# Minibinder replacements against a Polaromonas Sel1 repeat protein

Target, a Sel1 repeat family protein from unclassified Polaromonas: MLRFIIRVTCCCLWLGAVQAAGSIAPEPAFDGSPPPAPPLRAADPTPETLSATELPPPALQAGERPSALEAEVARLRSRALSAEPQPGRVAREQARASWLLGLLYLHGIGVTASPAEAAVWFERARALGEPLAAAGLAWCEIDGCRTAPNPAEAQRWITLLRRVDLPRAQYLQWLVDERLSPLHLATPGLRGEPASAPPAPDRQLLLSAARGGNVHARIELGFESITANRPAEALEHFRAVASRSQAASANATLLSERLRITPPARSPASAADAFARAQRNHRGEGQPANFVEAIRLYRLAQSQGSEPARRMLELIFSRPGPDGQVDVAWMQQLAYLNLVSGVPALDSTTVRRALRREPTPLFDMLPAYLRK

Starting 76-residue binder: MSNKPITLKDLDQQLIELFKLILKMFFSDPDFDPDNPEHQFMLYDQLEDAQKQYELKADRLRSYPENHLKRTGIPP

Predicted structure:
């Protein structure tokens, strides 16, 4: 991981240096060096603001949990393994008990976790006619319960799952496609045709699963939003399922707290207004272009916390004109550069690493009394 | 037939190859102007998109096994 991050950073920095090799300014044209950076804010709240009573224990071991959970496992085993298979209601009760045991072994609830045992119980539930067993068997192919992960083999179970839990089938289909898809070009190149790439996962599967109430799809949309530097949108996604997911509730609490204590880019609306005015003067929209006024407005926007303005000012002064004046041709080239996208309000990498997903895409299928 | 899922090591290599592809695409295009800020930004957008894809896929690959390990103490 660290070597990868270093390689990526060096590649981007090297490319930037190549692009600006002749335009690297030796020093700012103004006598006003920026003041020393103020100290960072005091310590952030911990990512574990959730109470210990709302989260499962960090390490679940047999014998450490109350005997009530172990007794429930024994009761379910007795029900699942009752005498020779019986038609009708008894078979459904055996199938349901086998299904729940699969979930308990998968998550290590009342037992030592064993994906291999979970797979055996899911297969028994399937053979006894439990249609939800398809979710367990699909996940076992995706993640590897008894065998190495094989997401392509999950397809037959996802097809069956569609009949009884369409949103989960859509999410698991999206996850299979995502795990089998290599990284690809998502946007067209310059004026040439886009490079050929494998099909991206169909994002409509993820959106449909979320609309249908799948918790994991909604949490994933939250991760997408935070990665795209849209933390308010991410918060909406987590809040939408917070009552049904401890992970989403924890994410909403953490993100709310981080948004409250992280100083916004100071007065974002004011800074955005100053930046827009700077751009209109820079581009000559509704008035003749005025580069001097544009620079004044970029400085105002920067002082109000505009990161796009800070970036634009860096570019403007990276290639000074004669006698410390602005290079007019360079200013003209910069006029339509879009610097707004990708400016984070938060350190999205640090925040994303603190966010949580559910333990598996099946965790919400456990009855509430077993999730605790 | 490959039944092997993409690993974190595979992702690392894929990101390197994708960055190389993006750089080749732009620098080999006769219309690319390295002094044009719009062309510079389009290149950075592509690199940033590749980086964002990688980060989401890597977080996903870590998240499910890591959450399981934290809850149970058993490696995935």
């Amino acid at each position: 991981m660290l070597r990868f991050i270093i390689r990526v950073t060096c590649c981007c920095l090297w490319l930037g240096a190549v692009q600006a090799a002749g335009s690297i300014a030796p020093e700012p044209a103004f006598d006003g060096s920026p003041p020393p950076a103020p100290p960072l804010r005091a310590a952030d709240p911990t990512p574990e603001t959730l109470s210990a009573t709302e989260l499962p224990p960090p390490a679940l071991q047999a014998g450490e949990r109350p005997s009530a959970l172990e007794a429930e496992v024994a009761r379910l085993r007795s029900r699942a393994l009752s005498a020779e298979p019986q038609p009708g209601r008894v078979a459904r009760e055996q199938a349901r008990a086998s299904w729940l045991l699969g979930l308990l072994y998968l998550h290590g609830i009342g037992v030592t976790a064993s994906p291999a045992e979970a797979a055996v119980w899911f297969e028994r539930a399937r053979a006894l006619g439990e249609p939800l067993a398809a979710a367990g068997l699909a996940w076992c192919e995706i993640d590897g319960c008894r065998t190495a992960p094989n997401p392509a083999e999950a397809q037959r179970w996802i097809t069956l799952l569609r009949r009884v839990d369409l949103p989960r089938a859509q999410y698991l289909q999206w996850l299979v496609d995502e795990r089998l898809s290599p990284l690809h070009l998502a946007t067209p190149g310059l004026r040439g045709e886009p490079a050929s790439a494998p099909p991206a996962p169909d994002r409509q599967l993820l959106l449909s699963a979320a609309r249908g109430g799948n918790v994991h799809a909604r949490i994933e949309l939250g991760f997408e939003s935070i990665t795209a530097n849209r933390p308010a949108e991410a918060l909406e996604h987590f809040r939408a399922v917070a009552s049904r997911s401890q992970a989403a509730s924890a994410n909403a609490t953490l993100l709310s707290e981080r948004l409250r204590i992280t100083p916004p880019a100071r007065s974002p609306a004011s800074a955005a207004d100053a930046f827009a005015r700077a751009q209109r003067n820079h581009r000559g929209e509704g008035q003749p272009a005025n580069f001097v006024e544009a620079i004044r407005l970029y400085r105002l926007a920067q002082s109000q916390g505009s990161e796009p303005a800070r970036r634009m000012l860096e570019l403007i002064f990276s290639r000074p004109g004669p006698d410390g004046q602005v290079d007019v041709a360079w200013m003209q080239q910069l006029a339509y550069l879009n610097l707004v996208s990708g400016v984070p309000a938060l350190d999205s990498t640090t925040v994303r690493r603190a966010l949580r997903r559910e333990p598996t895409p099946l965790f919400d299928m456990l009855p509430a009394y077993l999730r605790k | 037939m490959s039944n092997k899922p993409i690993t974190l090591k595979d992702l690392d290599q894929q990101l390197i190859e994708l960055f190389k592809l993006i750089l080749k695409m732009f620098f080999s295009d006769p219309d690319f102007d390295p002094d044009n800020p719009e062309h510079q930004f389009m290149l950075y957008d592509q690199l940033e998109d590749a980086q964002k894809q990688y980060e989401l896929k890597a977080d996903r690959l870590r998240s499910y096994p890591e959450n399981h390990l934290k809850r149970t103490g058993i490696p995935p």

The target's site includes a largely nonpolar loop (Ser181 to Arg191), a helical surface bearing Glu178, Glu220 and Phe223, and a stretch containing Arg352 and Arg357. The binder meets it mainly through two helices.

All structures and binding outcomes here come from computation, not experiment. Each candidate is built on, and compared with, the working design, meaning the best so far.

## Leucine 47 to isoleucine, arginine 60 to tyrosine

Predicted affinity decreases. In the binder's second helix, Arg60 forms salt bridges with target Glu178 and Glu220. Neutral tyrosine lies against Leu175 and Glu178 instead. Losing the charge pairs probably outweighs Ile47's new contact with target Val8.

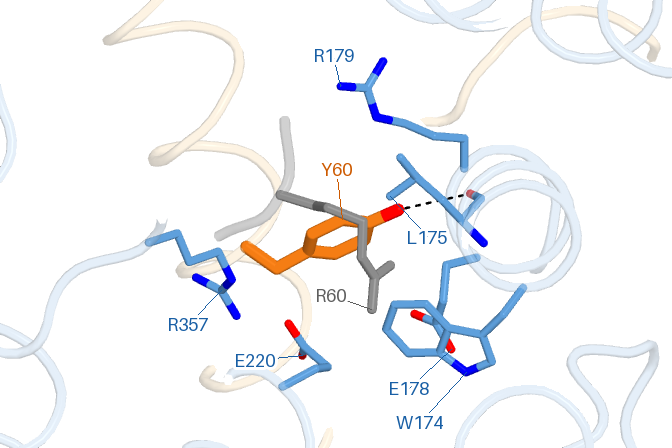
Arginine 60 (gray) to tyrosine (orange), with target residues including Leu175, Glu178 and Glu220 in blue. Here and below, any dashes link polar atoms that lie close in one sampled model; a bond that most other predictions lack is treated as absent in the text.

## Glutamine 53 to methionine, proline 76 to valine

Predicted affinity increases, and both replacements enter the working design. Second-helix Met53 keeps glutamine's contact with target Leu183 but loses its hydrogen bonds to His184. Terminal Val76 only grazes target Asp143. The binder shifts, bringing its Leu21 and Met25 against target Pro188, which may help, though neither replacement can be credited alone.

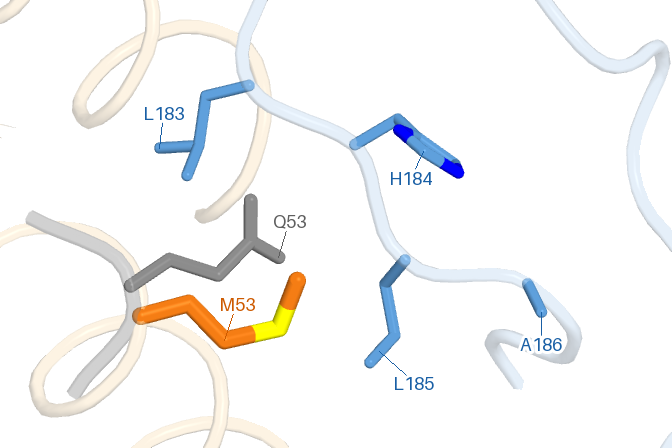
Glutamine 53 to methionine, beside target Leu183 and His184.

## Methionine 53 to glutamine, serine 63 to aspartate

This pair decreases predicted affinity. Gln53 regains its hydrogen bonds to target His184, and Asp63 turns serine's hydrogen bond with target Arg357 into a salt bridge. Both look favorable, so the local contacts leave the result unexplained.

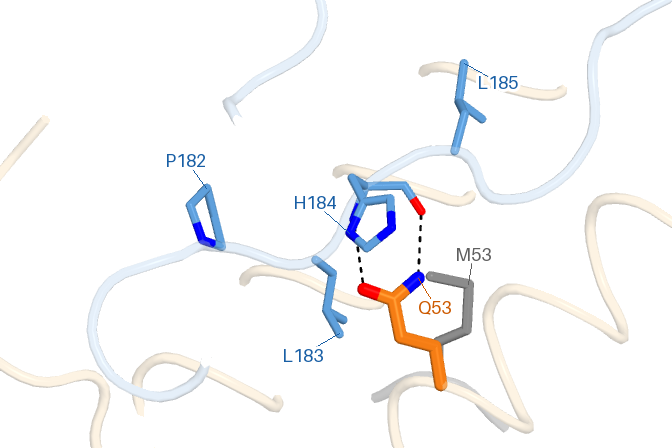
Methionine 53 to glutamine, along target Pro182 to Leu185.

## Methionine 53 to glutamine, glutamate 55 to glutamine

Again predicted affinity decreases. The bonds to target His184 return, but neutral Gln55 merely rests on target Arg352, giving up glutamate's salt bridge there and its hydrogen bond to Thr349. The missing charge is a plausible cost.

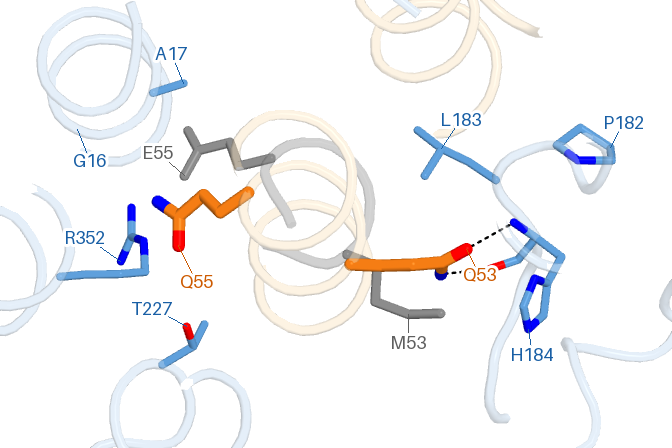
Methionine 53 and glutamate 55, each to glutamine, with target His184 and Arg352.

## Aspartate 12 to asparagine, leucine 56 to methionine

The candidate's predicted affinity decreases. Binder position 12 makes no lasting contact either way, and Met56 meets the same target residues as leucine: Phe223, Glu224 and Thr227. Flexible methionine may cost more to hold in place, but these contacts offer no clear explanation.

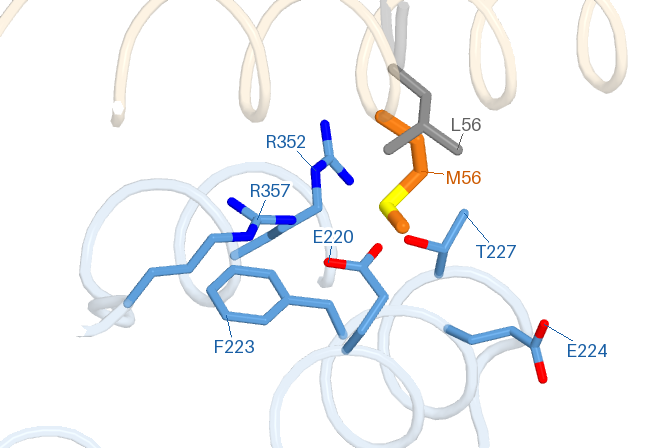
Leucine 56 to methionine, near target Phe223, Glu224 and Thr227.

## Proline 5 to isoleucine, glutamate 55 to aspartate

Together these decrease predicted affinity. In the binder's opening loop, position 5 moves from target Pro151 to Pro149, and neighboring Ile6 loses a backbone hydrogen bond to target Arg179. Proline may help shape this loop. The shorter Asp55 still pairs with target Arg352 but no longer bonds to Thr349.

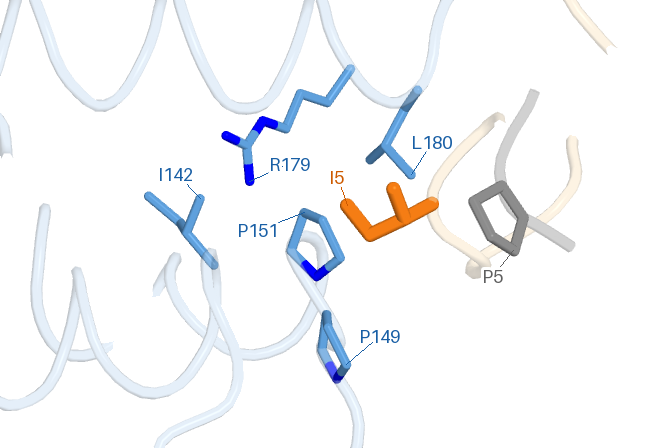
Proline 5 to isoleucine, with target Pro149, Pro151 and Arg179.

## Phenylalanine 41 to tyrosine, isoleucine 74 to tyrosine

Predicted affinity decreases here. Early in the second helix, Phe41 nestles among target Leu315, Leu337 and Leu339, whereas tyrosine only skims Asn338 and Ser341. Its hydroxyl may be unwelcome among leucines. In the binder's tail, Tyr74 loses a faint contact with target Ala113.

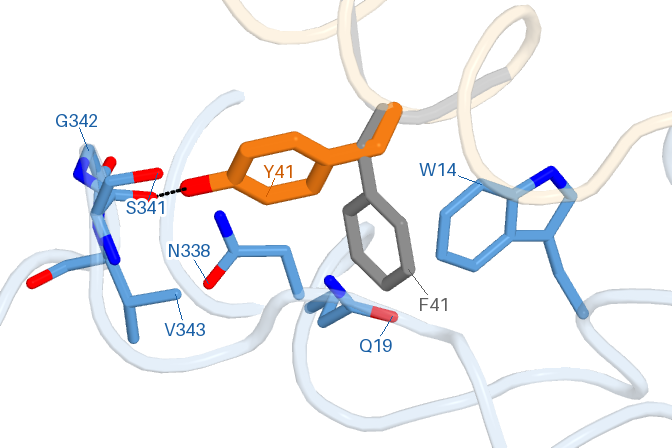
Phenylalanine 41 to tyrosine near target Asn338 and Ser341, with the old binder overlaid on the new pose.

## Proline 5 to valine, leucine 56 to glutamine

The result is a decrease in predicted affinity. Like isoleucine, Val5 moves to target Pro149, and the backbone bond to target Arg179 disappears. Polar Gln56 retains only target Thr227, suggesting that it covers the surface around Phe223 poorly.

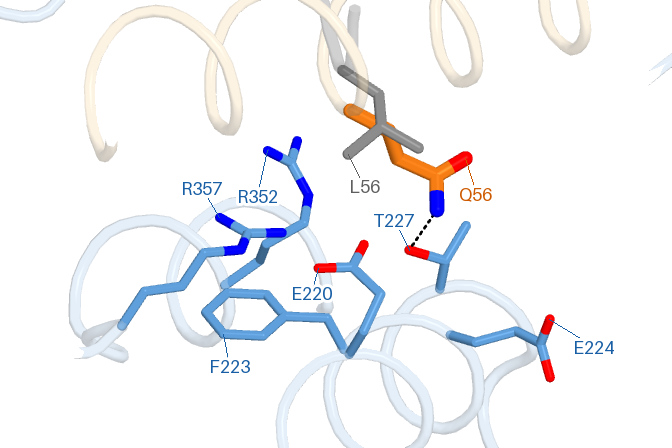
Leucine 56 to glutamine, with target Phe223 and Thr227.

## Leucine 56 to phenylalanine, histidine 68 to methionine

Predicted affinity decreases sharply. Phe56 keeps target Phe223 but exchanges Glu224 and Thr227 for Arg352, perhaps because the ring fits leucine's space badly. Farther along the helix, binder position 68 leaves target Pro115 for His107 and Pro359, and may share the blame.

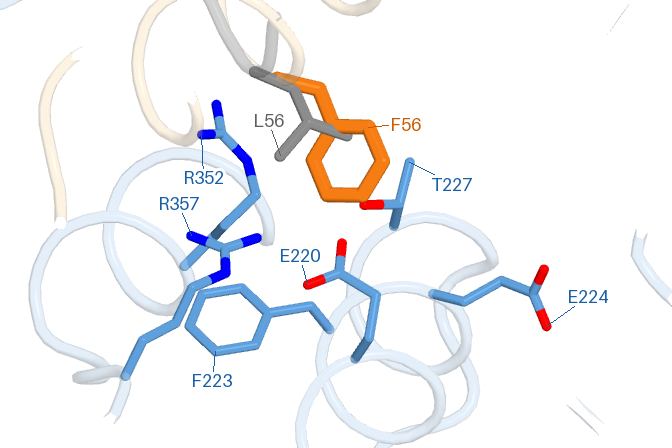
Leucine 56 to phenylalanine, with target Phe223 and Arg352.

## Aspartate 29 to tyrosine, arginine 60 to tryptophan

A large decrease in predicted affinity follows. Trp60 lies against target Leu175 and Arg179, abandoning arginine's salt bridges to Glu178, Glu220 and Glu224. Between the binder's helices, Tyr29 loses aspartate's bridge to target Arg191. Aromatic bulk seems a poor substitute for complementary charge.

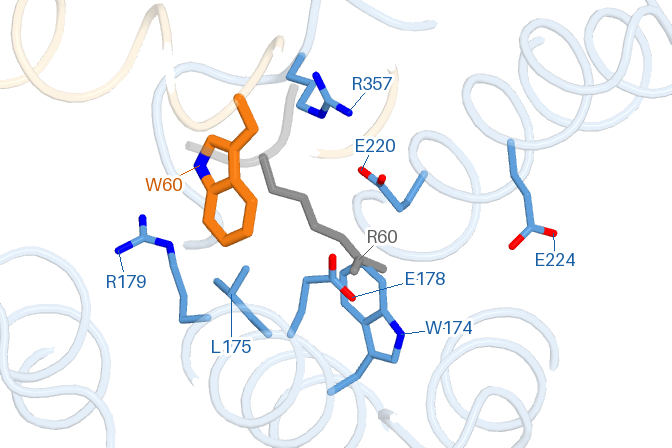
Arginine 60 to tryptophan, amid target Leu175, Glu178, Arg179 and Glu220.

## Phenylalanine 19 to lysine, phenylalanine 32 to tyrosine

Predicted affinity is essentially unchanged, so the working design stays. First-helix Phe19 rests on target Leu15, while lysine just brushes target Leu13 and Val18. Either ring at binder loop position 32 hardly reaches target Leu190. Both positions appear peripheral.

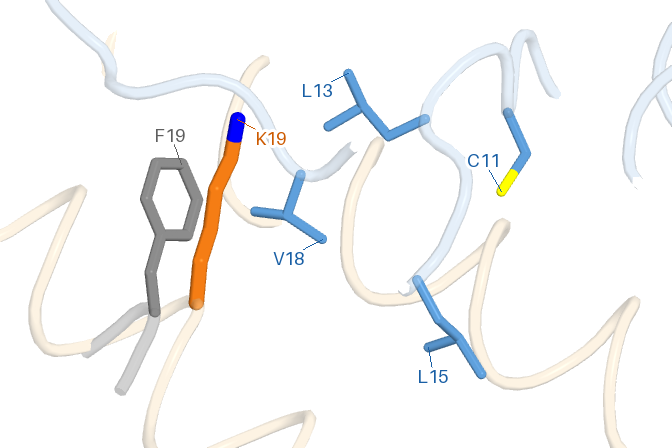
Phenylalanine 19 to lysine, near target Leu13, Leu15 and Val18.

## Phenylalanine 41 to arginine, leucine 56 to tyrosine

These replacements greatly decrease predicted affinity. Charged Arg41 loses all three target leucines and finds no stable partner. Tyr56 keeps leucine's contacts and adds a hydrogen bond to target Glu220. Lost hydrophobic packing is a likely cause, though bulk at 56 may also hurt.

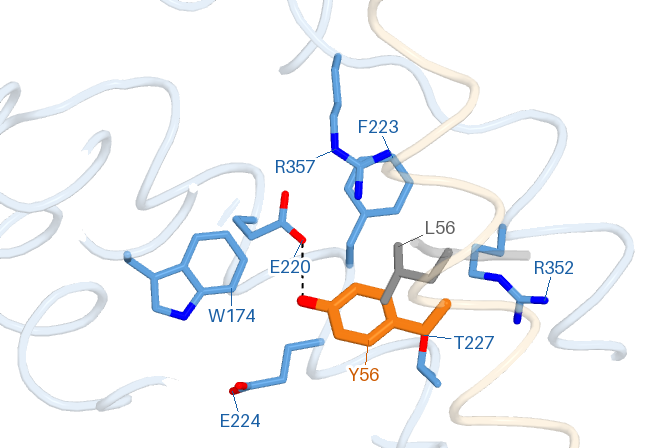
Leucine 56 to tyrosine, with target Glu220 and Phe223.

## Glutamate 48 to methionine, tyrosine 64 to histidine

Predicted affinity decreases with this second-helix pair. Tyr64 spans target Trp139, Arg357 and Pro359 to Pro361, and hydrogen-bonds to Tyr171. The smaller histidine keeps only Trp139 and bonds to target Arg179. Met48 gains a contact with target Leu15, apparently too little to compensate.

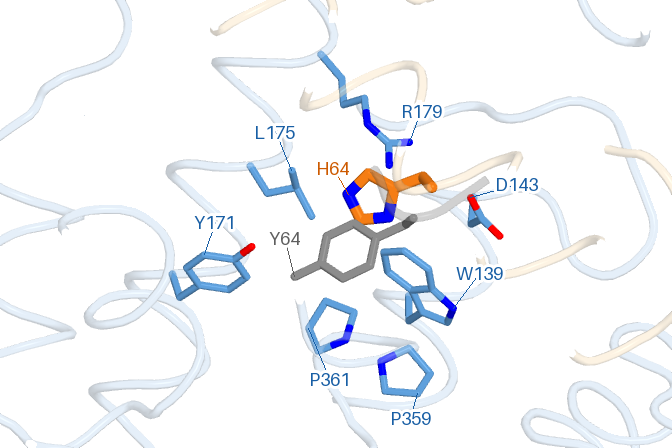
Tyrosine 64 to histidine, among target Trp139, Tyr171 and Arg179.

## Glutamine 14 to isoleucine, aspartate 29 to asparagine

This candidate shows decreased predicted affinity. First-helix Ile14 touches target Pro182 and Leu183 but cannot make glutamine's hydrogen bond to the Leu183 backbone. Asn29 loses target Leu190 and the Arg191 salt bridge. Either polar loss could matter.

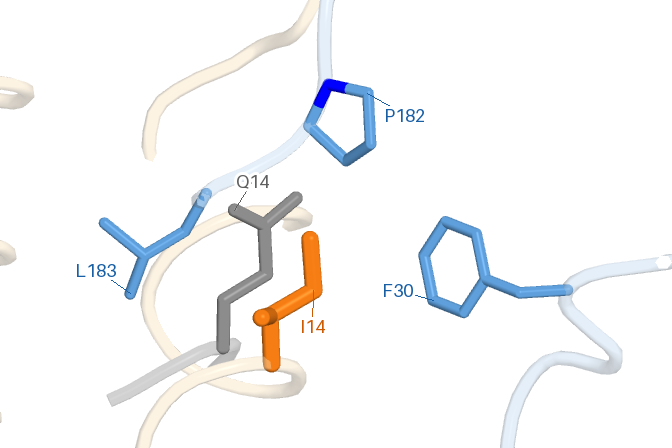
Glutamine 14 to isoleucine, beside target Pro182 and Leu183.

## Methionine 53 to glutamine, proline 65 to aspartate

Predicted affinity increases, and both replacements are kept. Gln53 recovers its hydrogen bonds to target His184, while neither residue at binder position 65 has a steady target partner. Removing proline may relax the second helix. Since Gln53 also returns in two losing candidates, its bonds alone do not account for the outcome.

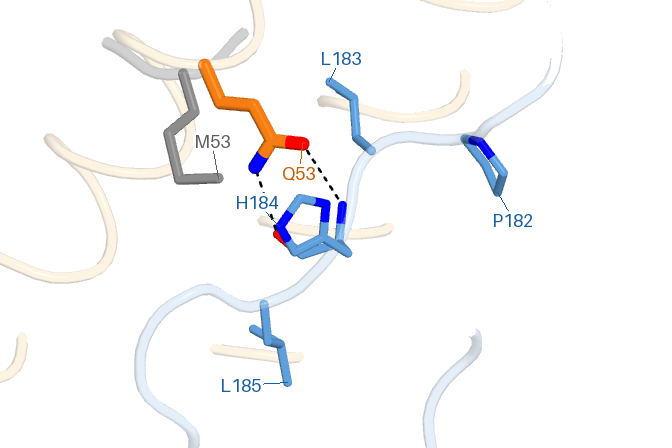
Methionine 53 to glutamine, with target Leu183, His184 and Leu185.

## The resulting design

Best overall: MSNKPITLKDLDQQLIELFKLILKMFFSDPDFDPDNPEHQFMLYDQLEDAQKQYELKADRLRSYDENHLKRTGIPV

It differs from the start by proline 65 to aspartate and proline 76 to valine, and its predicted affinity is far higher. Neither residue contacts the target steadily, so the benefit may be conformational.

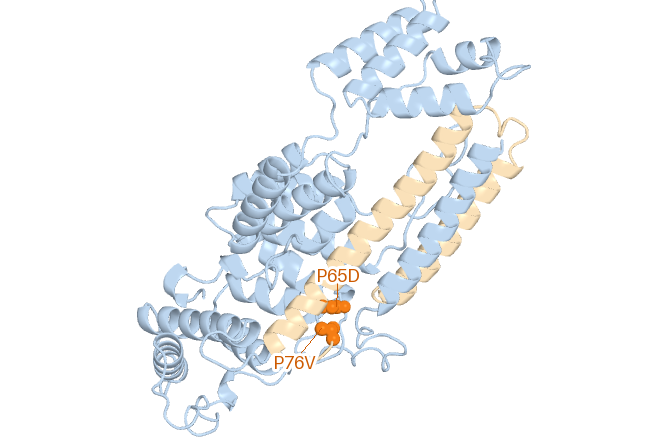
The final complex, with the target pale blue, the binder pale orange and the replaced side chains, Asp65 and Val76, as orange spheres.

## What this target wants

Replacements come in pairs, so preferences at single positions are inferred. The predictions favor complementary charges: binder Arg60 against target Glu178 and Glu220, Glu55 against target Arg352, and Asp29 against target Arg191.

They also favor well-fitted packing, with Phe41 on the target's leucine patch, Leu56 by target Phe223, and Tyr64 by target Trp139 and Tyr171. Binder Gln14 and Gln53 hydrogen-bond to the target loop's backbone, although methionine appears workable at 53. Proline is favored at binder position 5, while the best design drops it at 65 and 76.

The predictions argue against aromatics at binder positions 56 and 60, methionine or glutamine at 56, added polarity at 41, histidine at 64, and neutralizing 29 or 55.